A nanobody against an EthD domain-containing protein

The target, an EthD domain-containing protein from Mycobacteriales, presents a chemically mixed site spread over helix, strand and loop. Phenylalanine, methionine and proline lie among charged side chains and exposed peptide groups. A binder must cover the nonpolar surface while compensating any polar group that it deprives of water.

Target sequence: MARGMLIVESRPSSEDRRDEFDEWYVEVHMPEVLALDGFVSARRFRPLDGDGPYVSVYDMEGDDIGAIAKSMFAHARNGGFQMSDAMQFDPPPAMRVMELTTDLARAV

Starting nanobody: QVQLQESGGGLVQPGGSLRLSCAASGSLYFIFLDGWYRQPPGKQREWVATIVNKRDKYYADSVKGRFAISRDNAKNTVYLQMNDLKPEDTAVYYCNAGGGGPNSWGQGTQVTVSS

Folding the sequences together gives this model.
């Protein structure tokens, strides 16, 4: 069984819509992604200082990480996600799909 | 790897129309967002339009009501219908696959709007 992640960088469409963006992302978007087969957990990060994008990391697990990602993108194209214009598209969200190669824990 | 090929550019008079196409080929690339961008002469590349699905489409303010983005999933092709073209629309137009690597861009197609 392979493990991977989908990492997404996104921004609010404007500063005065940040709360709307946060609410939609956490309450609507992340749960919809996690409902898809192969997505097992998610974490969302805001920049520690100032003006960077938010980062969402979706942990993925299955026989084929690429196929899990393909299914999620097809779901989006078929209108399966409730989208929001509180998310900026200039630039659009940046996404990467990555496979886990090394899982090293700190000894306690 | 995915290869993107833009086409449909050309010289057109103000008020005219063009339809751009972006065909994806090569290794299959899974796209959450498909987008069109343009680079006017002497300026930085700017965003034009993004399609998520038939319902969820987004446009830059400068092109709203004049440009329409669409996608044919069977052909793996994204289109940009450009109507009521103006001289300020003159640019090299690029498509982009939002979920790809840092260089998921095509070569571009030139659009020139001049009388």
């Amino acid at each position: 069984m392979a493990r991977g992640m989908l990492i997404v960088e996104s921004r609010p469409s404007s500063e005065d819509r940040r709360d709307e963006f946060d609410e939609w992302y956490v309450e609507v978007h992340m749960p919809e992604v996690l409902a898809l087969d192969g997505f097992v957990s998610a974490r969302r990060f805001r920049p520690l200082d100032g003006d960077g994008p938010y980062v969402s990391v979706y942990d993925m697990e299955g026989d084929d990480i690429g196929a899990i990602a393909k299914s999620m993108f097809a779901h989006a194209r078929n209108g399966g996600f409730q989208m929001s214009d509180a998310m900026q598209f200039d630039p659009p969200p940046a996404m990467r799909v990555m496979e886990l190669t090394t899982d090293l824990a700190r000894a306690v | 790897q995915v290869q993107l090929q833009e086409s449909g550019g050309g010289l057109v008079q103000p008020g005219g129309s063009l339809r751009l196409s972006c065909a994806a080929s090569g290794s299959l690339y899974f796209i959450f967002l498909d987008g069109w961008y343009r680079q006017p002469p002497g300026k930085q590349r700017e965003w034009v339009a993004t399609i998520v699905n038939k319902r969820d489409k987004y446009y830059a303010d400068s092109v709203k009501g004049r440009f329409a983005i669409s996608r044919d999933n069977a052909k793996n092709t994204v289109y940009l219908q450009m109507n009521d073209l103006k001289p300020e629309d003159t640019a090299v137009y690029y498509c982009n696959a939002g979920g790809g690597g840092p260089n998921s861009w095509g070569q571009g197609t030139q659009v020139t709007v001049s009388s």

Residues are numbered sequentially along each chain, not by an antibody convention. All structures and binding outcomes here are computed predictions, with none measured. Each trial makes one swap in the parent, the best design up to that point.

Trial 1. Y58I replaces a tyrosine in the binder's CDR2 that rests against target Asp85 and Phe89. Predicted affinity is much lower, and the parent stays. The variant cannot be placed on the target with confidence, so its contacts are unknown. A short, branched side chain may be a poor substitute for a flat ring here.

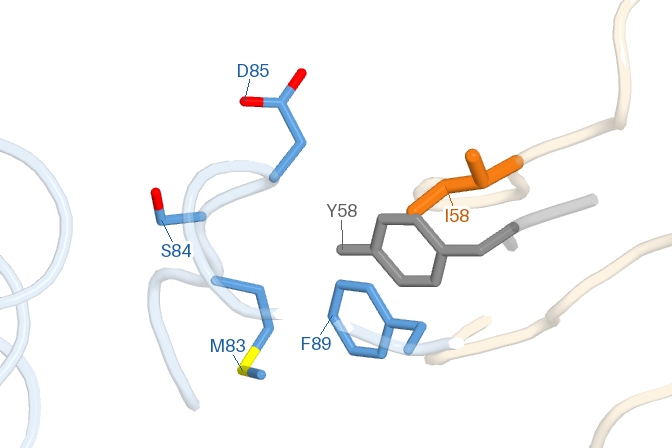
Y58I beside target Met83, Ser84, Asp85 and Phe89, with the old side chain gray, the new one orange and the target's residues blue. Dashes in these pictures mark polar contacts in a single prediction; the discussion ignores those that don't recur across predictions.

Trial 2. Y58F removes only the hydroxyl from the same tyrosine, the neighbor of target Asp85 and Phe89. Predicted affinity is essentially unchanged, and the swap is not kept. Phe58 retains those contacts and also touches target Ser84, which suggests that the ring matters more than the hydroxyl.

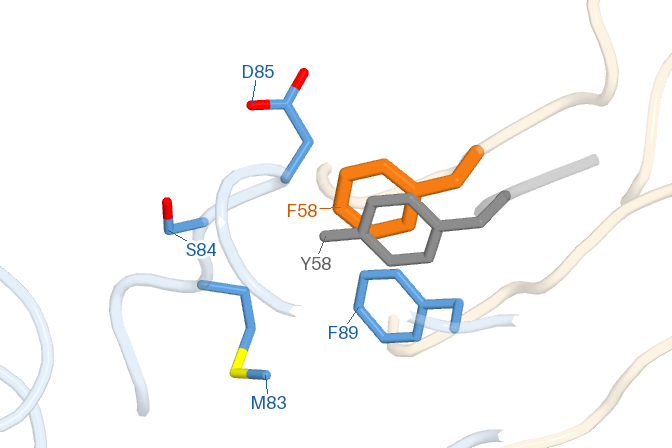
Y58F with target Met83, Ser84, Asp85 and Phe89.

Trial 3. G98A adds a methyl group in CDR3, where the glycine only grazes target Pro93, Ala94 and Met95. The swap is favored by the calculation and enters the parent. Ala98 packs against target Pro92. The methyl probably fills a small gap beside the nonpolar proline ring, and alanine may also restrain the loop.

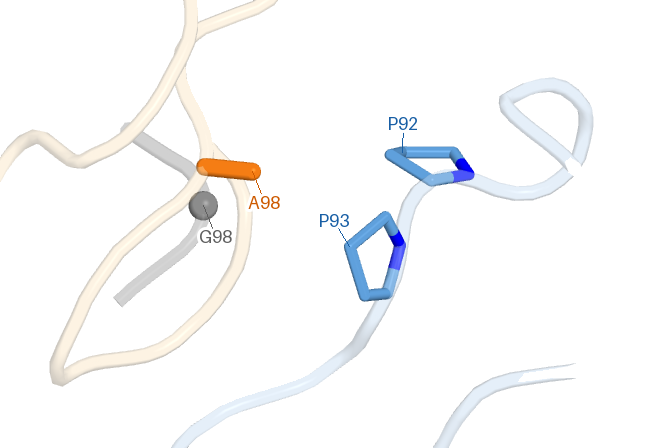
G98A with target Pro92 and Pro93.

Trial 4. Y58F is tried in the parent carrying Ala98, where Tyr58 touches target Ser84, Asp85 and Phe89. This time the swap is predicted to stabilize the complex, and it is kept. Phe58 extends its packing to target Met83, plausibly a good partner for a less polar ring. Because the same swap was neutral earlier, its benefit may depend on the surrounding design.

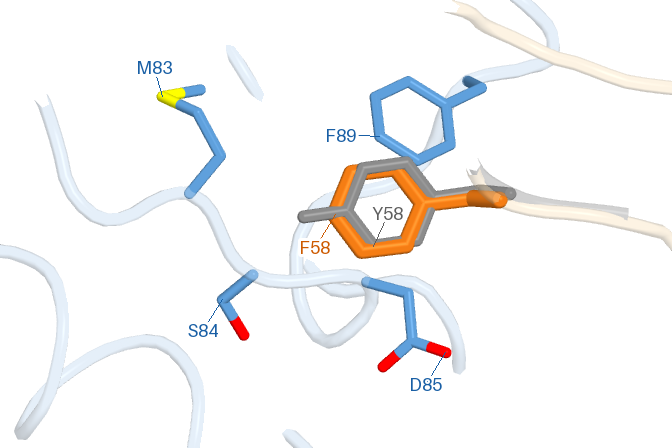
Y58F in the Ala98 background, with target Met83, Ser84, Asp85 and Phe89.

Trial 5. Y29D puts a carboxylate in CDR1, in place of a ring lying against Lys70 of the target helix. The variant is predicted to bind more tightly and becomes the parent. Asp29 still packs against Lys70 and now forms a salt bridge with it. The likely gain is electrostatic, since the lysine acquires a partner of opposite charge.

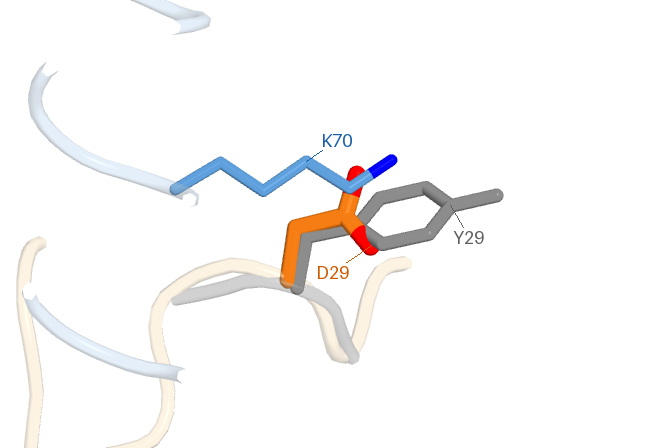
Y29D with target Lys70.

Trial 6. I31E introduces another acid into CDR1, at a residue whose backbone hydrogen-bonds to target Arg77. The calculation disfavors it, and Ile31 stays. Glu31 only brushes target Phe73 and Arg77, with no salt bridge, and the backbone bond is gone. Binder Phe30 gains target Gly66, but binder Phe32 loses Met72 and Phe81. The loop appears to shift without any compensating charge pair.

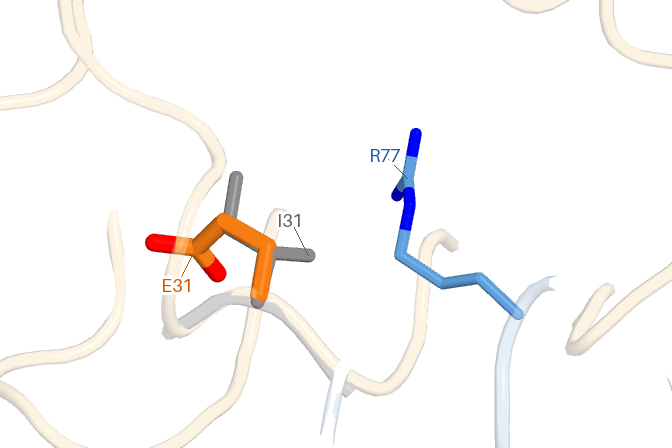
I31E with target Arg77.

Trial 7. G100S gives a small polar side chain to a CDR3 glycine in glancing contact with target Phe73, Met95, Arg96 and Val97. Predicted affinity holds level, so the parent is retained. Ser100 packs on Phe73 and hydrogen-bonds to the Val97 backbone, and new polar contacts appear elsewhere. However, binder Phe30 leaves Val97, binder Ile31 loses its bond to target Arg77, and the salt bridge from binder Arg45 to target Asp90 breaks. Gains and losses seem to cancel.

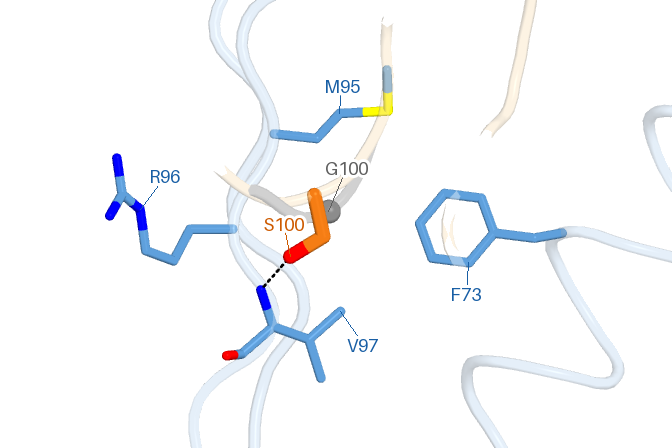
G100S with target Phe73, Met95, Arg96 and Val97.

Trial 8. N53Y replaces a CDR2 asparagine that hydrogen-bonds to the backbone of target Ala76 and touches Arg77 and Gly79. The swap is predicted to destabilize the complex severely and is dropped. Tyr53 keeps only the Arg77 contact, while binder Phe30 loses target Ala69 and Val97 and binder Phe32 loses Met72. A compact amide probably fits this end of the helix in a way that a bulky ring cannot.

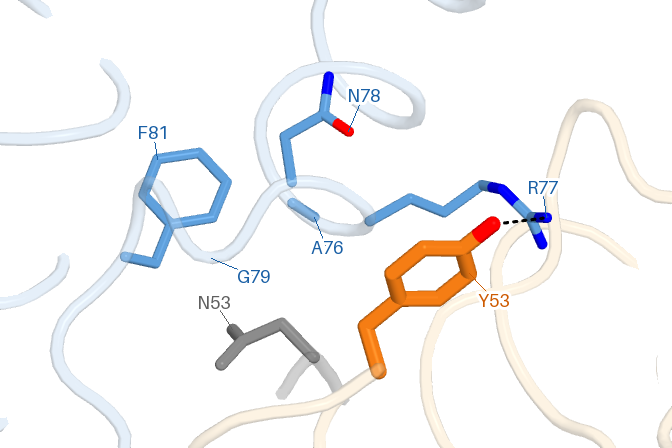
N53Y with target Ala76, Arg77, Asn78, Gly79 and Phe81.

Trial 9. G100A places a methyl group on the CDR3 glycine that skims target Phe73 and Met95 through Val97. The calculation shows no clear preference, and glycine remains. Ala100 packs on Phe73, and binder Asp56 and Arg71 gain hydrogen bonds to the target backbone. Yet binder Phe30 loses target Ala69 and Val97, and the bridge to target Asp90 again disappears. Like serine, alanine seems merely to trade contacts.

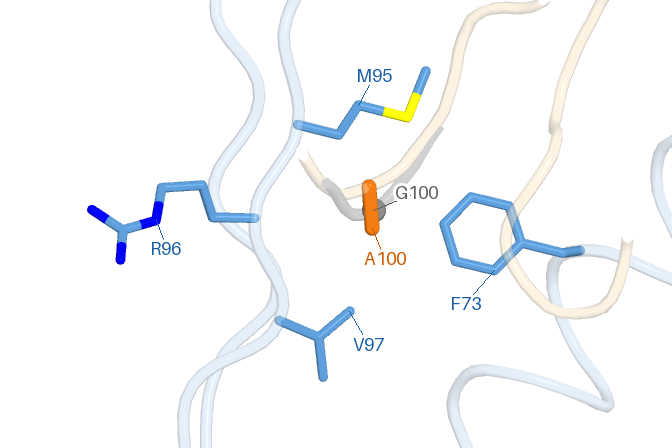
G100A with target Phe73, Met95, Arg96 and Val97.

Trial 10. F30L exchanges a CDR1 ring, packed against target Ala69, Lys70, Phe73 and Val97, for an aliphatic side chain. The variant is predicted to bind far more weakly, and Phe30 stays. Leu30 still touches the helix but misses Val97, and binder Phe32 loses target Met72 and Phe81. Hydrophobicity alone appears insufficient: the ring's size and shape may help seat the whole loop.

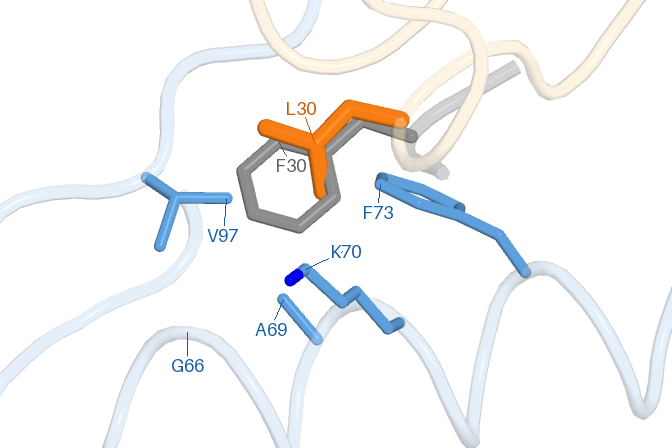
F30L with target Gly66, Ala69, Lys70, Phe73 and Val97.

Trial 11. F32G deletes a CDR1 side chain nestled among target Met72, Phe73, Ala76, Phe81, Met83 and Met95. Predicted affinity falls steeply, and the swap is discarded. Gly32 makes only faint contact with Phe73 and Arg77, and binder Phe30 loses target Lys70, Phe73 and Val97. The likely cause is an emptied hydrophobic pocket, perhaps compounded by a more flexible loop. With the previous trial, this suggests that the two rings support each other.

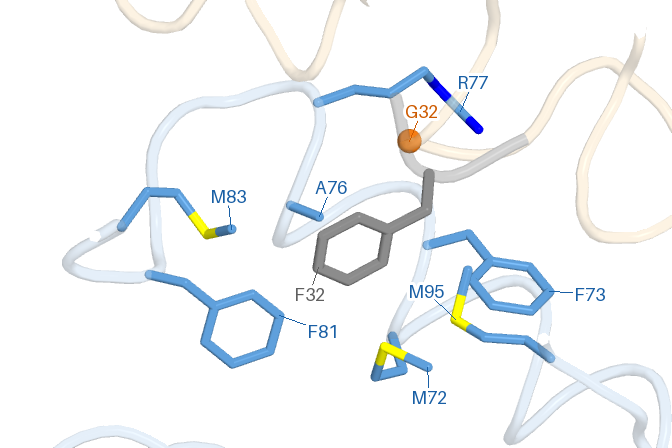
F32G with target Met72, Phe73, Ala76, Arg77, Phe81, Met83 and Met95.

Trial 12. L28S makes a CDR1 residue smaller and polar where it has only marginal contact with target Arg77. The swap is neutral in the calculation and is not adopted. Ser28 is just as loosely engaged, so the side chain here probably contributes little.

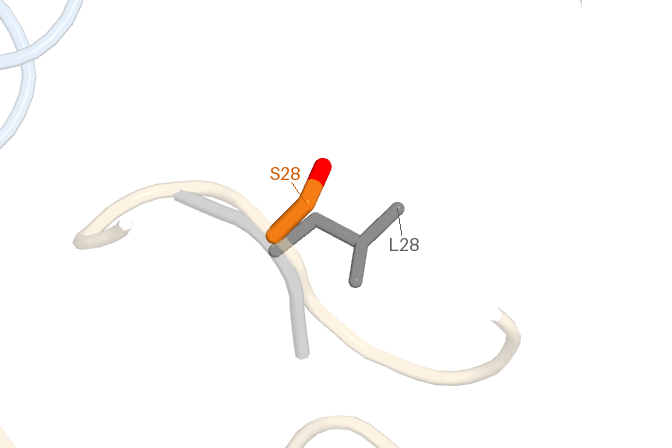
L28S, with no target residue near enough to be drawn.

Trial 13. D56W installs a large indole in CDR2, where the aspartate packs against target Met83. It is strongly disfavored by the calculation, leaving the parent unchanged. Trp56 hydrogen-bonds to the backbone of target Gly79 and Phe81 and packs on Gly79, Gln82 and Met83. Meanwhile, binder Phe30 loses target Ala69 and Val97, and binder Phe32 loses Met72. The added bulk may win local contacts at the cost of unseating CDR1.

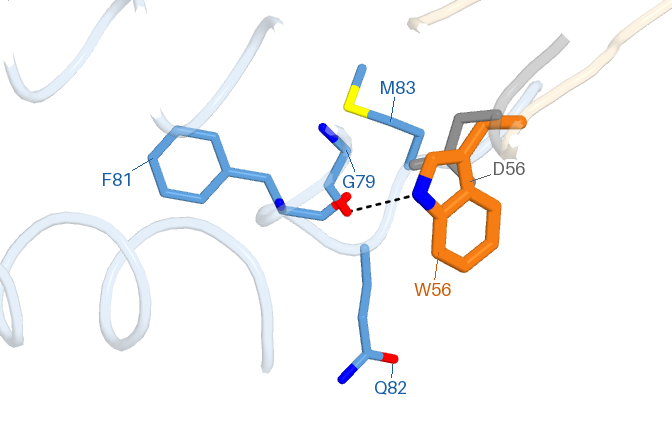
D56W with target Gly79, Phe81, Gln82 and Met83.

Trial 14. R55K changes the basic group on a CDR2 residue that touches target Gly79 and hydrogen-bonds to the backbone there and at Phe81. Predicted affinity hardly moves, and arginine stays. Lys55 has no persistent target contact, while binder Gly100 gains a backbone hydrogen bond with target Val97. Either the arginine's bonds are worth little or the distant gain offsets them.

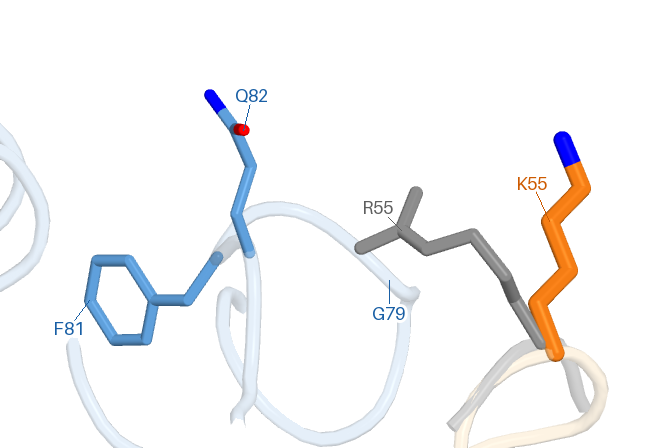
R55K with target Gly79, Phe81 and Gln82.

Trial 15. D56N converts the CDR2 carboxylate beside target Met83 into an amide of nearly the same size. Predicted affinity is higher, and the swap joins the parent. Asn56 keeps the packing and hydrogen-bonds to the backbone of target Phe81 and Met83. Binder Asn53 gains a bond to the target Gly80 backbone, although some packing is lost elsewhere. An amide can donate hydrogen bonds as well as accept them, so it probably suits this loop better than a carboxylate, without tryptophan's bulk.

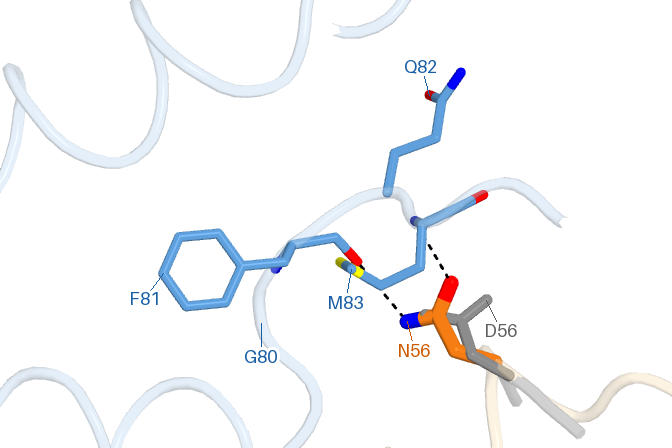
D56N with target Gly80, Phe81, Gln82 and Met83.

Trial 16. R55K is repeated next to Asn56, with the arginine now hydrogen-bonded only to the backbone of target Gly79. The calculation is again indifferent, and the parent stands. Lys55 makes the same bond and packs against Gly79, so either basic side chain seems adequate.

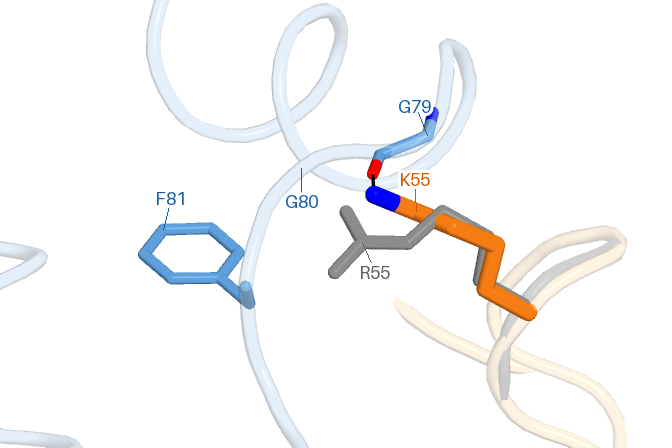
R55K in the Asn56 background, with target Gly79, Gly80 and Phe81.

Trial 17. V52I lengthens a CDR2 side chain lying against target Ala76 and Met83. The variant is predicted to bind about as tightly as the parent, and valine is retained. Ile52 touches the same residues, suggesting that the extra carbon fits but finds nothing new to cover.

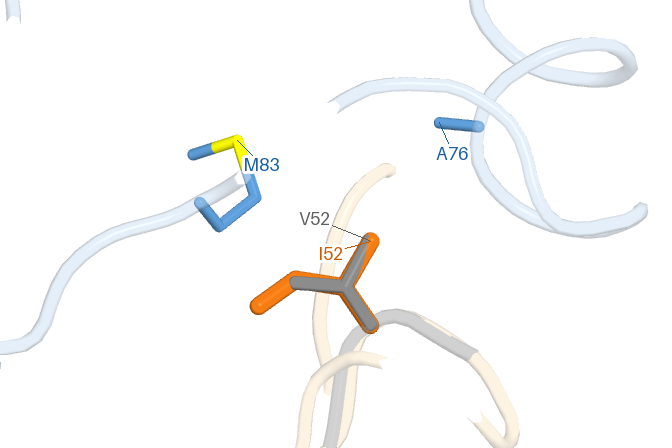
V52I with target Ala76 and Met83.

The best design overall is the product of trial 15, carrying Y29D/D56N/Y58F/G98A. Its predicted affinity is far higher than that of the starting nanobody, and its interface is modelled with confidence.

Final nanobody: QVQLQESGGGLVQPGGSLRLSCAASGSLDFIFLDGWYRQPPGKQREWVATIVNKRNKFYADSVKGRFAISRDNAKNTVYLQMNDLKPEDTAVYYCNAAGGGPNSWGQGTQVTVSS

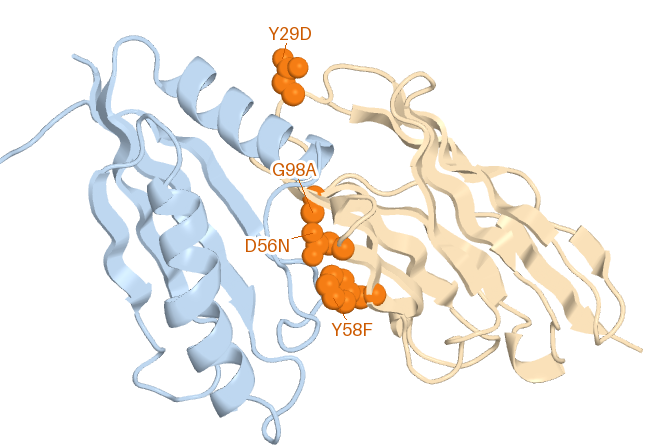
The final complex, with the target pale blue, the binder pale orange and the side chains that differ from the start as orange spheres.

For this target, the predictions favor an aromatic core bordered by compact polar groups. Binder Phe32 fills the pocket around target Met72, Phe73, Phe81 and Met95, Phe30 spans from the helix to Val97, and Phe58 covers Met83 and Phe89. Framework Tyr37 and Trp47 also lie on target Phe89, and Arg45 pairs with Asp90, though these were never varied. At the margins, the calculation prefers an acid at binder position 29 facing target Lys70, asparagines at 53 and 56 bonding to the target backbone between Ala76 and Met83, and alanine over glycine at 98. Binder positions 28, 52, 55 and 100 tolerate the modest swaps tried. The predictions argue against removing the rings at 30, 32 or 58, placing large aromatics at 53 or 56, or putting glutamate at 31. They favor new contacts that leave the packing of the CDR1 phenylalanines intact.